Engineer: The target is the bacterial transcriptional regulator MntR.

Target sequence: MRLKEIPLSESHEDYLEIILDLEKTHKVARVKDIAERMGVQPAAVTGALKTLGVKRLIHYAPYRFITLTEKGTRIAREITRRHDILKDFLLRVLQVDAQRAEAAACRMEHAMDAQTIDKLLKFIKFIDNCPRTGSDWVQAFLNYCATDTKNPADCLSCLETCRHQYDGRDRTG

Starting binder sequence: HRRRFFGDDDDDLDEEIIALLELLLEFILRMAASSSDEEVREILESFADFLRDMIEMIRRRSSQ

Computed backbone of the complex, before any changes:
Amino acid sequence: MRLKEIPLSESHEDYLEIILDLEKTHKVARVKDIAERMGVQPAAVTGALKTLGVKRLIHYAPYRFITLTEKGTRIAREITRRHDILKDFLLRVLQVDAQRAEAAACRMEHAMDAQTIDKLLKFIKFIDNCPRTGSDWVQAFLNYCATDTKNPADCLSCLETCRHQYDGRDRTG
Amino acid sequence: HRRRFFGDDDDDLDEEIIALLELLLEFILRMAASSSDEEVREILESFADFLRDMIEMIRRRSSQ
């Protein structure tokens, strides 16, 4: 372990993400709600909030609501972005059920940097911007998995069709 | 309920996801190898890099 100047832990990133979500859905983040979402005791939450306050990522004082600072918000938004992109990939491309996709995205979001997530996002946008790519592409992948004949040709034709439509939409800006 | 899972269920899910990612990686690499379209090949190769990074990340977390 490096010096205590080391950046935010995965656990603390989870707290920031949860605080951001609670601010959006409940107007305020309360220790009770954070503890429930984290699956921990309120005493553990209080300890984490002290650390986040010292790092100036939250406004934390006795008898006051918990809010994110501007820096805390930026970190929370980035972790939320990674979570949403990963969850969407797990759901739509890998066809993992919603509850398991949520759990897996939570485990992964801290370990992937923004550039790695951007590679995934480029692929997801390519799929989304093609009217036929979503279900056709997933079905071709599932057929590939189910057969002994590993022939990608039908899939490739679908993706090349999507590229033409994707290029047209990109250049309209 | 929780964002984190404990025990054997987490390990089973990680292994299931790795298996799916490995199949998808094989699929993507075979398409990239067959493509004559440079932009499609670049998209597929970039996505293959992502899949490799994701598999590695899950394995490291499982070993900890």

Analyst: All structures and binding outcomes here are a model's in silico predictions, not measurements.

Engineer: The first trial is F5R, at a binder loop position with no stable target contact. What happens?

Analyst: Predicted binding is essentially unchanged. Arginine finds no lasting partner either, which probably explains the indifference. The starting design remains the reference, the best design so far.

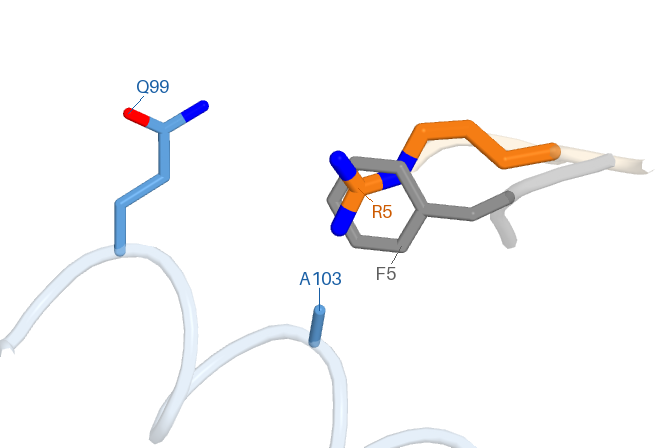
F5R near target Q99 and A103, with the old side chain in gray, the new one in orange and target residues in blue. These views use one predicted model apiece and draw its polar contacts as dashes; some don't hold up in repeat predictions, and the text doesn't count them.

Engineer: Next is R30E+R61I. In the binder's first helix, R30 lies against target Y144 and P152, hydrogen bonding to Y144 and the K150 backbone. In its second helix, R61 forms a salt bridge with target E10 and rests against target R107, hydrogen bonding to its backbone.

Analyst: Predicted affinity rises sharply, and this becomes the reference. Binder E30 holds no stable contact, I61 only grazes target R107 and A111, and binder E26 loses its hydrogen bond to target Y144. Removing a positive charge beside target R107 may relieve repulsion, but neither replacement can be credited alone.

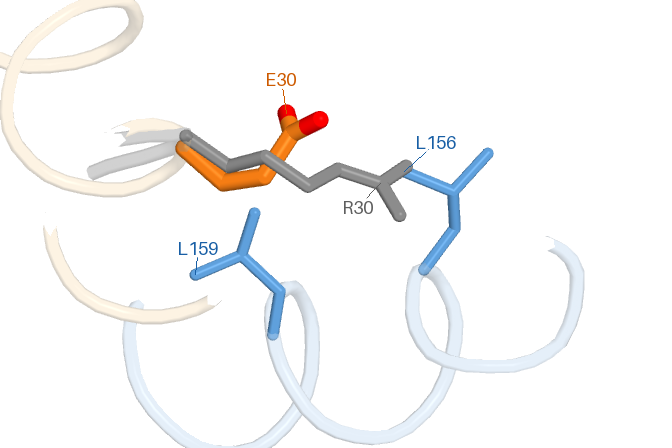
R30E near target L156 and L159, with the old binder superimposed on the new pose.

Engineer: What about E30Y, replacing that unpartnered glutamate?

Analyst: Computed binding goes up, so Y30 is carried forward. Its ring lies against target K150 and P152, while binder E26 regains its hydrogen bond to target Y144 and pairs with K150. The added packing plausibly outweighs a lost salt bridge between binder D10 and target R107.

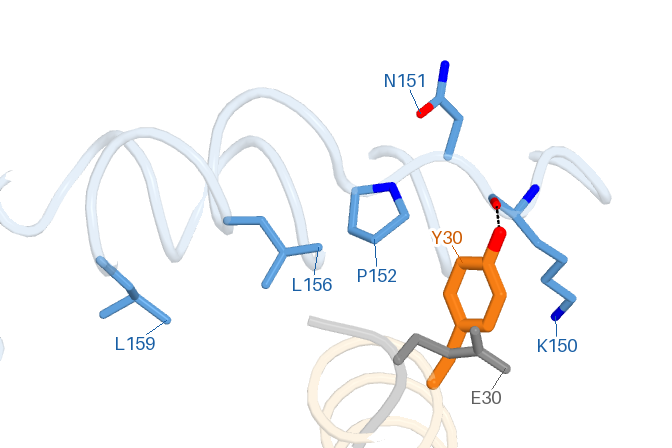
E30Y with target K150, N151, P152, L156 and L159.

Engineer: F47P changes a second-helix residue that contacts target F89 and F123. How does it fare?

Analyst: It underperforms badly in silico and is dropped. The binder can no longer be placed reliably on the target. Proline lacks the backbone hydrogen bond donor a helix needs, so it probably disrupts the helix as well as removing aromatic packing.

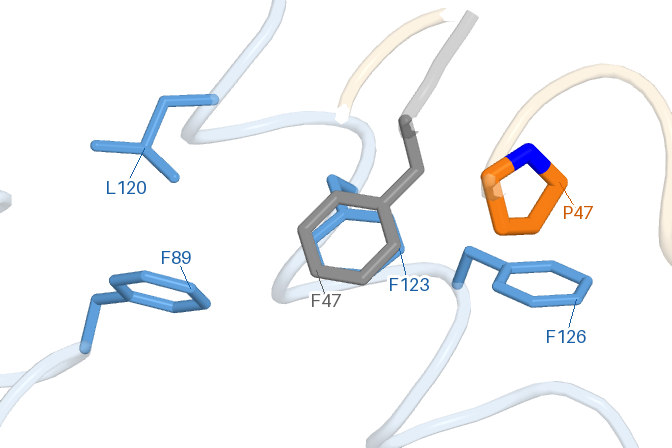
F47P with target F89, L120, F123 and F126.

Engineer: A turn further along, binder F50 sits among target F89, M112, T116, K119 and L120. What does F50M do?

Analyst: Predicted binding is improved, giving a new reference. M50 meets target K119, L120 and F123. On the binder's other helix, L13 gains contact with target A103 and A104, and I17 with A104, although binder E26 and D53 lose salt bridges and F47 leaves target F89. A flexible, still hydrophobic side chain may let both helices settle better than the rigid ring allows.

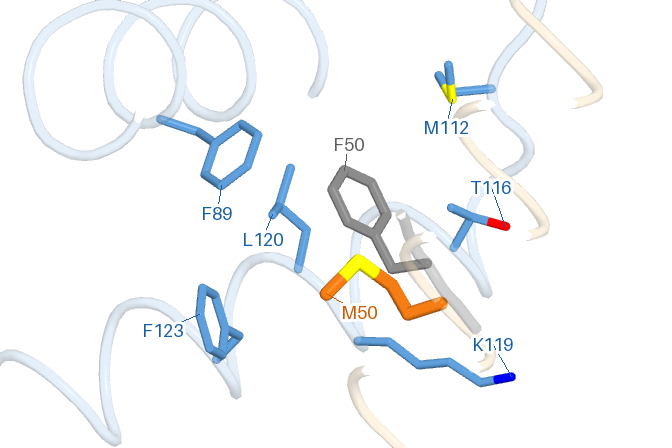
F50M among target F89, M112, T116, K119, L120 and F123.

Engineer: Then comes Y30F+M50Q. Binder Y30 now touches target P152, and M50 has the contacts you just described.

Analyst: Predicted affinity falls steeply, and the reference stands. No reliable bound arrangement emerges. Glutamine may be too polar beside target L120 and F123, but the loss of the tyrosine hydroxyl could also contribute, and this trial cannot separate them.

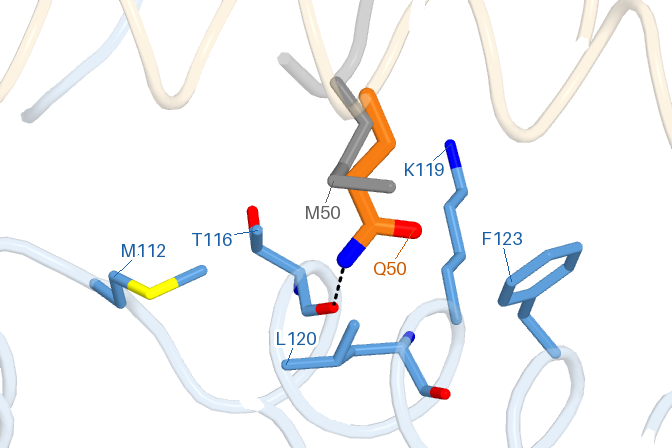
M50Q with target M112, T116, K119, L120 and F123.

Engineer: How about L20N? That first-helix leucine rests on target L94.

Analyst: Computed binding drops a long way, so leucine stays. Asparagine still reaches target L94, but binder L13, I17 and I28 lose contact with target A103, A104 and F123, respectively. The likely cost is stripping water from an amide beside a hydrocarbon side chain that offers no hydrogen bond in return.

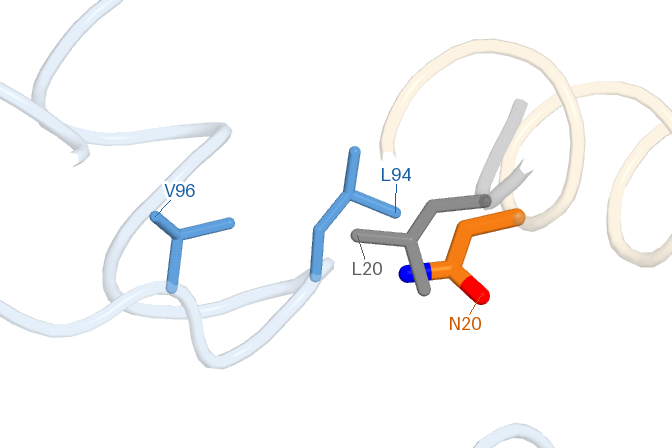
L20N beside target L94 and V96.

Engineer: L24Y+M57L alters both binder helices. L24 contacts target F89, F123 and F141, while M57 contacts target A111, M112 and T116.

Analyst: The pair underperforms the reference in silico and is not kept. Y24 adds target V93, L94 and W137 but loses F89, and L57 loses target T116. Tyrosine may be too bulky or polar for this hydrophobic patch, or leucine may lack methionine's reach. Either way, touching more residues does not guarantee a better prediction.

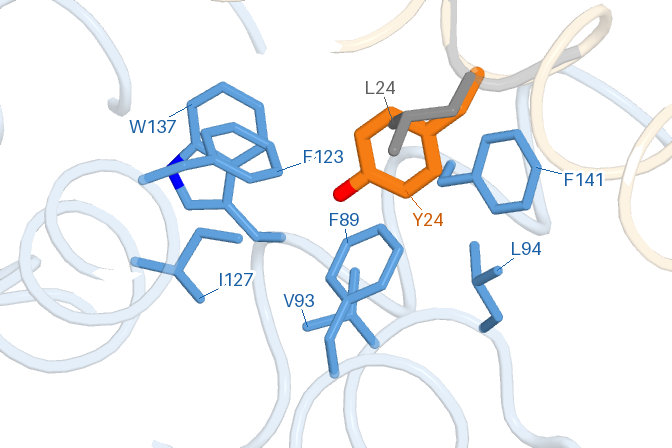
L24Y among target F89, V93, L94, F123, W137 and F141.

Engineer: Binder F27, in the first helix, nestles among target W137, A140, F141, Y144 and C155. What happens with F27M?

Analyst: Predicted affinity is lower, and F27 stays. Methionine keeps those partners except A140, and binder L13 and I17 lose contact with target A103 and A104. A flexible chain probably fills this aromatic pocket less well than a broad, flat ring.

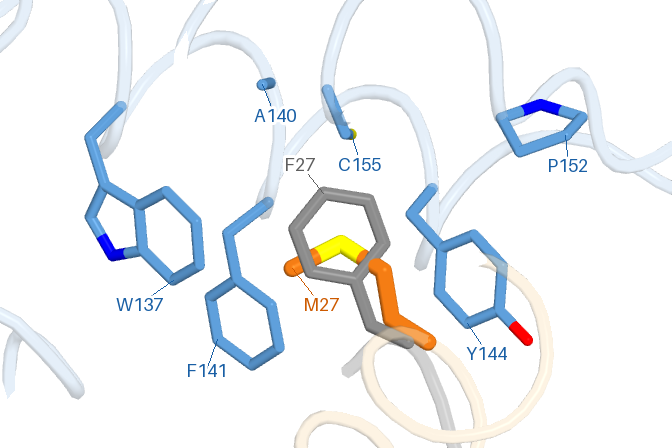
F27M with target W137, A140, F141, Y144 and C155.

Engineer: And F27S, replacing the same ring in the same pocket?

Analyst: Predicted binding is greatly reduced, so the reference holds. Serine merely brushes target Y144, and binder E26 stops packing against that residue too. Small and polar, serine presumably leaves empty much of the space that methionine can partly fill.

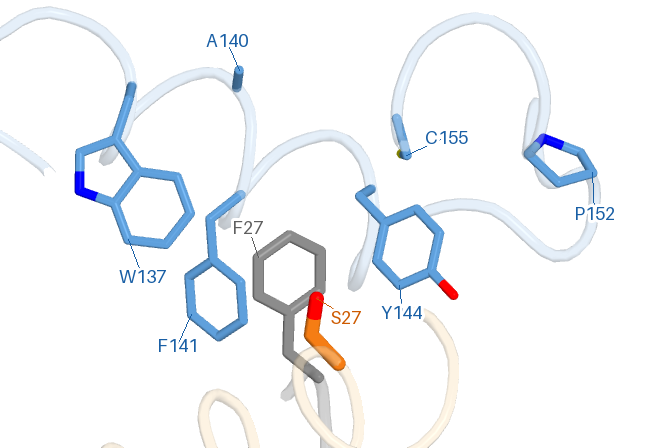
F27S with target W137, A140, F141, Y144 and C155.

Engineer: M54Q replaces a second-helix methionine lying against target F89, M112 and L120. What is the result?

Analyst: Computed binding goes down sharply, and M54 is retained. The variant has no dependable placement, so its contacts cannot be read. Glutamine is about as long as methionine, which suggests that the trouble is its polarity among hydrophobic neighbors.

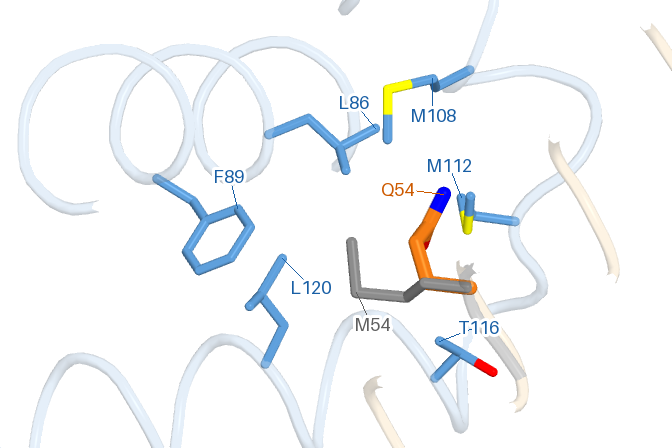
M54Q superimposed on the earlier design's pose, with target L86, F89, M108, M112, T116 and L120.

Engineer: In the first helix, binder I17 touches target L90 and A104. What does I17V do?

Analyst: Predicted affinity is about level, and the reference keeps I17. Valine holds on to target L90 but no longer reaches A104. That contact seems dispensable here, perhaps because valine preserves isoleucine's branching next to the backbone.

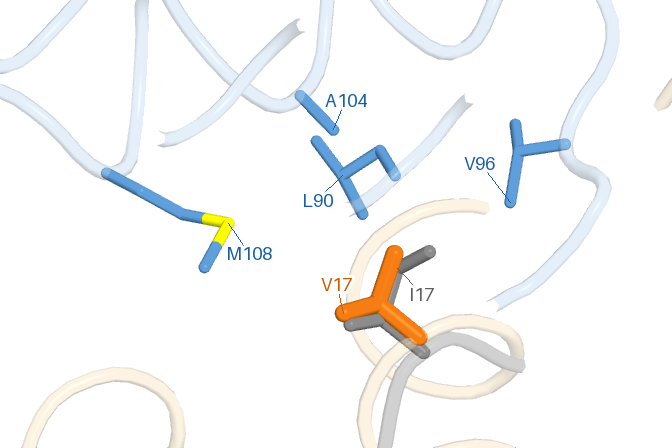
I17V with target L90, V96, A104 and M108.

Engineer: Next is F47H. In the current reference, binder F47 lies against target F123 and F126.

Analyst: Predicted binding is roughly unchanged, so F47 stays. Histidine keeps both partners, and the backbone of binder I61 gains a hydrogen bond to target R107. A more polar ring apparently serves here, consistent with proline's problem being helix disruption, loss of the flat ring, or both.

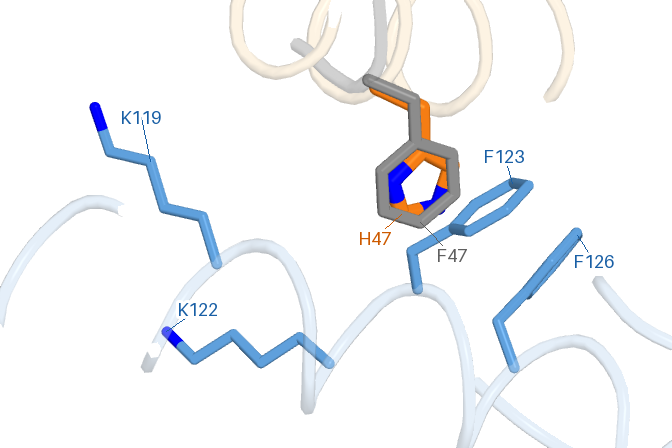
F47H with target K119, K122, F123 and F126.

Engineer: What about I17L, again at the isoleucine touching target L90 and A104?

Analyst: Predicted affinity is much lower, and the replacement is discarded. Leucine only skims target L90, V96 and A104, and the binder shifts, with its M31 losing target C155. Since leucine matches isoleucine in size and the smaller valine is tolerated, the position of the branch probably matters more than bulk.

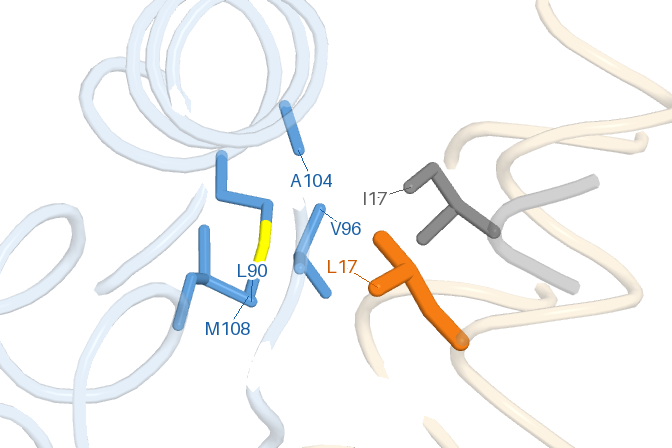
I17L with target L90, V96, A104 and M108.

Engineer: D10Y+F27V changes two first-helix residues. D10 forms a salt bridge with target R107 in this reference, and F27 occupies the pocket around target W137, F141 and Y144.

Analyst: It underperforms by a wide margin in silico, and neither replacement is kept. Y10 touches target R107 without the charge pairing, and V27 reaches only target C155. An underfilled pocket would fit the other results at position 27, though the lost salt bridge may contribute.

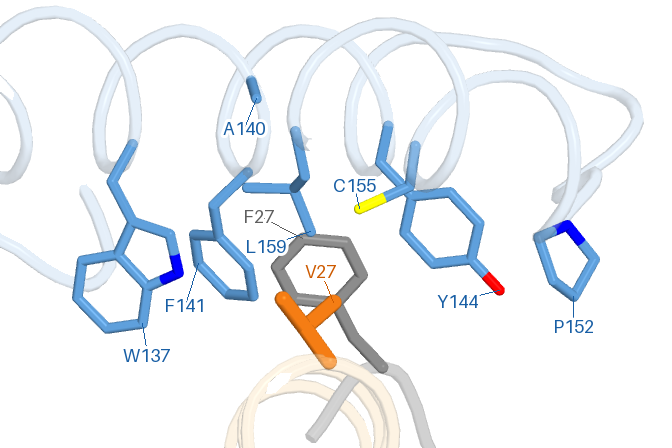
F27V with target W137, A140, F141, Y144, C155 and L159.

Engineer: How does F6Y+V40Y fare? Binder F6 is in a loop without lasting target contact, and V40, in the second helix, touches target E160 and R163.

Analyst: It outperforms the reference in silico and takes its place. Y6 remains unengaged, whereas Y40 keeps valine's partners, adds target F126 and L159, and hydrogen bonds to the L159 backbone. That makes Y40 the more plausible contributor, although no variant isolates it.

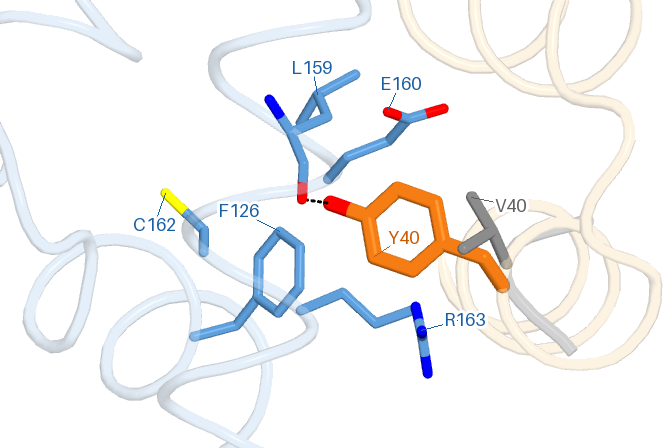
V40Y with target F126, L159, E160, C162 and R163.

Engineer: Which design comes out best overall?

Analyst: That one, which carries F6Y+R30Y+V40Y+F50M+R61I relative to the start. Its predicted affinity is far higher than the starting design's, and its interface is modelled with confidence.

Its sequence is: HRRRFYGDDDDDLDEEIIALLELLLEFILYMAASSSDEEYREILESFADMLRDMIEMIRRISSQ

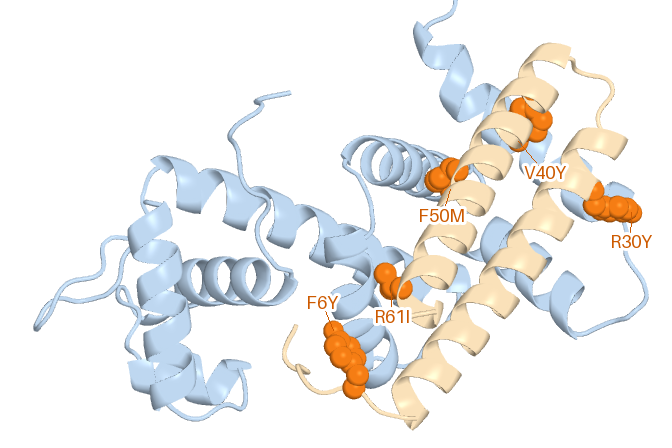
The whole final complex, with the target in pale blue, the binder in pale orange and side chains that differ from the start as orange spheres.

Engineer: So what does this target want from a binder?

Analyst: The predictions favor two helices presenting a well-fitted hydrophobic face. On the binder's first helix, that means isoleucine or valine at 17 against target L90, leucine at 20 against target L94, and phenylalanine at 27 among target W137, F141 and Y144. Leucine at 24 is the safer choice, though its only alternative comes in a paired trial. Tyrosine at 30, beside target P152, is favored over glutamate.

On the second helix, they favor a flat ring at 47, either phenylalanine or histidine, against target F123 and F126, and methionines at 50 and 54 around target L120. Tyrosine at 40 and isoleucine at 61 belong to favorable pairs, so their individual value is less certain. Around this core, binder D14, E16 and D37 form modelled salt bridges with target R107, R100 and R163, respectively.

The predictions argue against polar amides at binder positions 20 and 54, and possibly 50, as well as smaller side chains at 27, leucine at 17 and proline at 47. Hydrophobicity alone is not enough: exchanging phenylalanine for methionine raises predicted affinity at 50 and lowers it at 27, so each side chain needs a shape suited to its own pocket.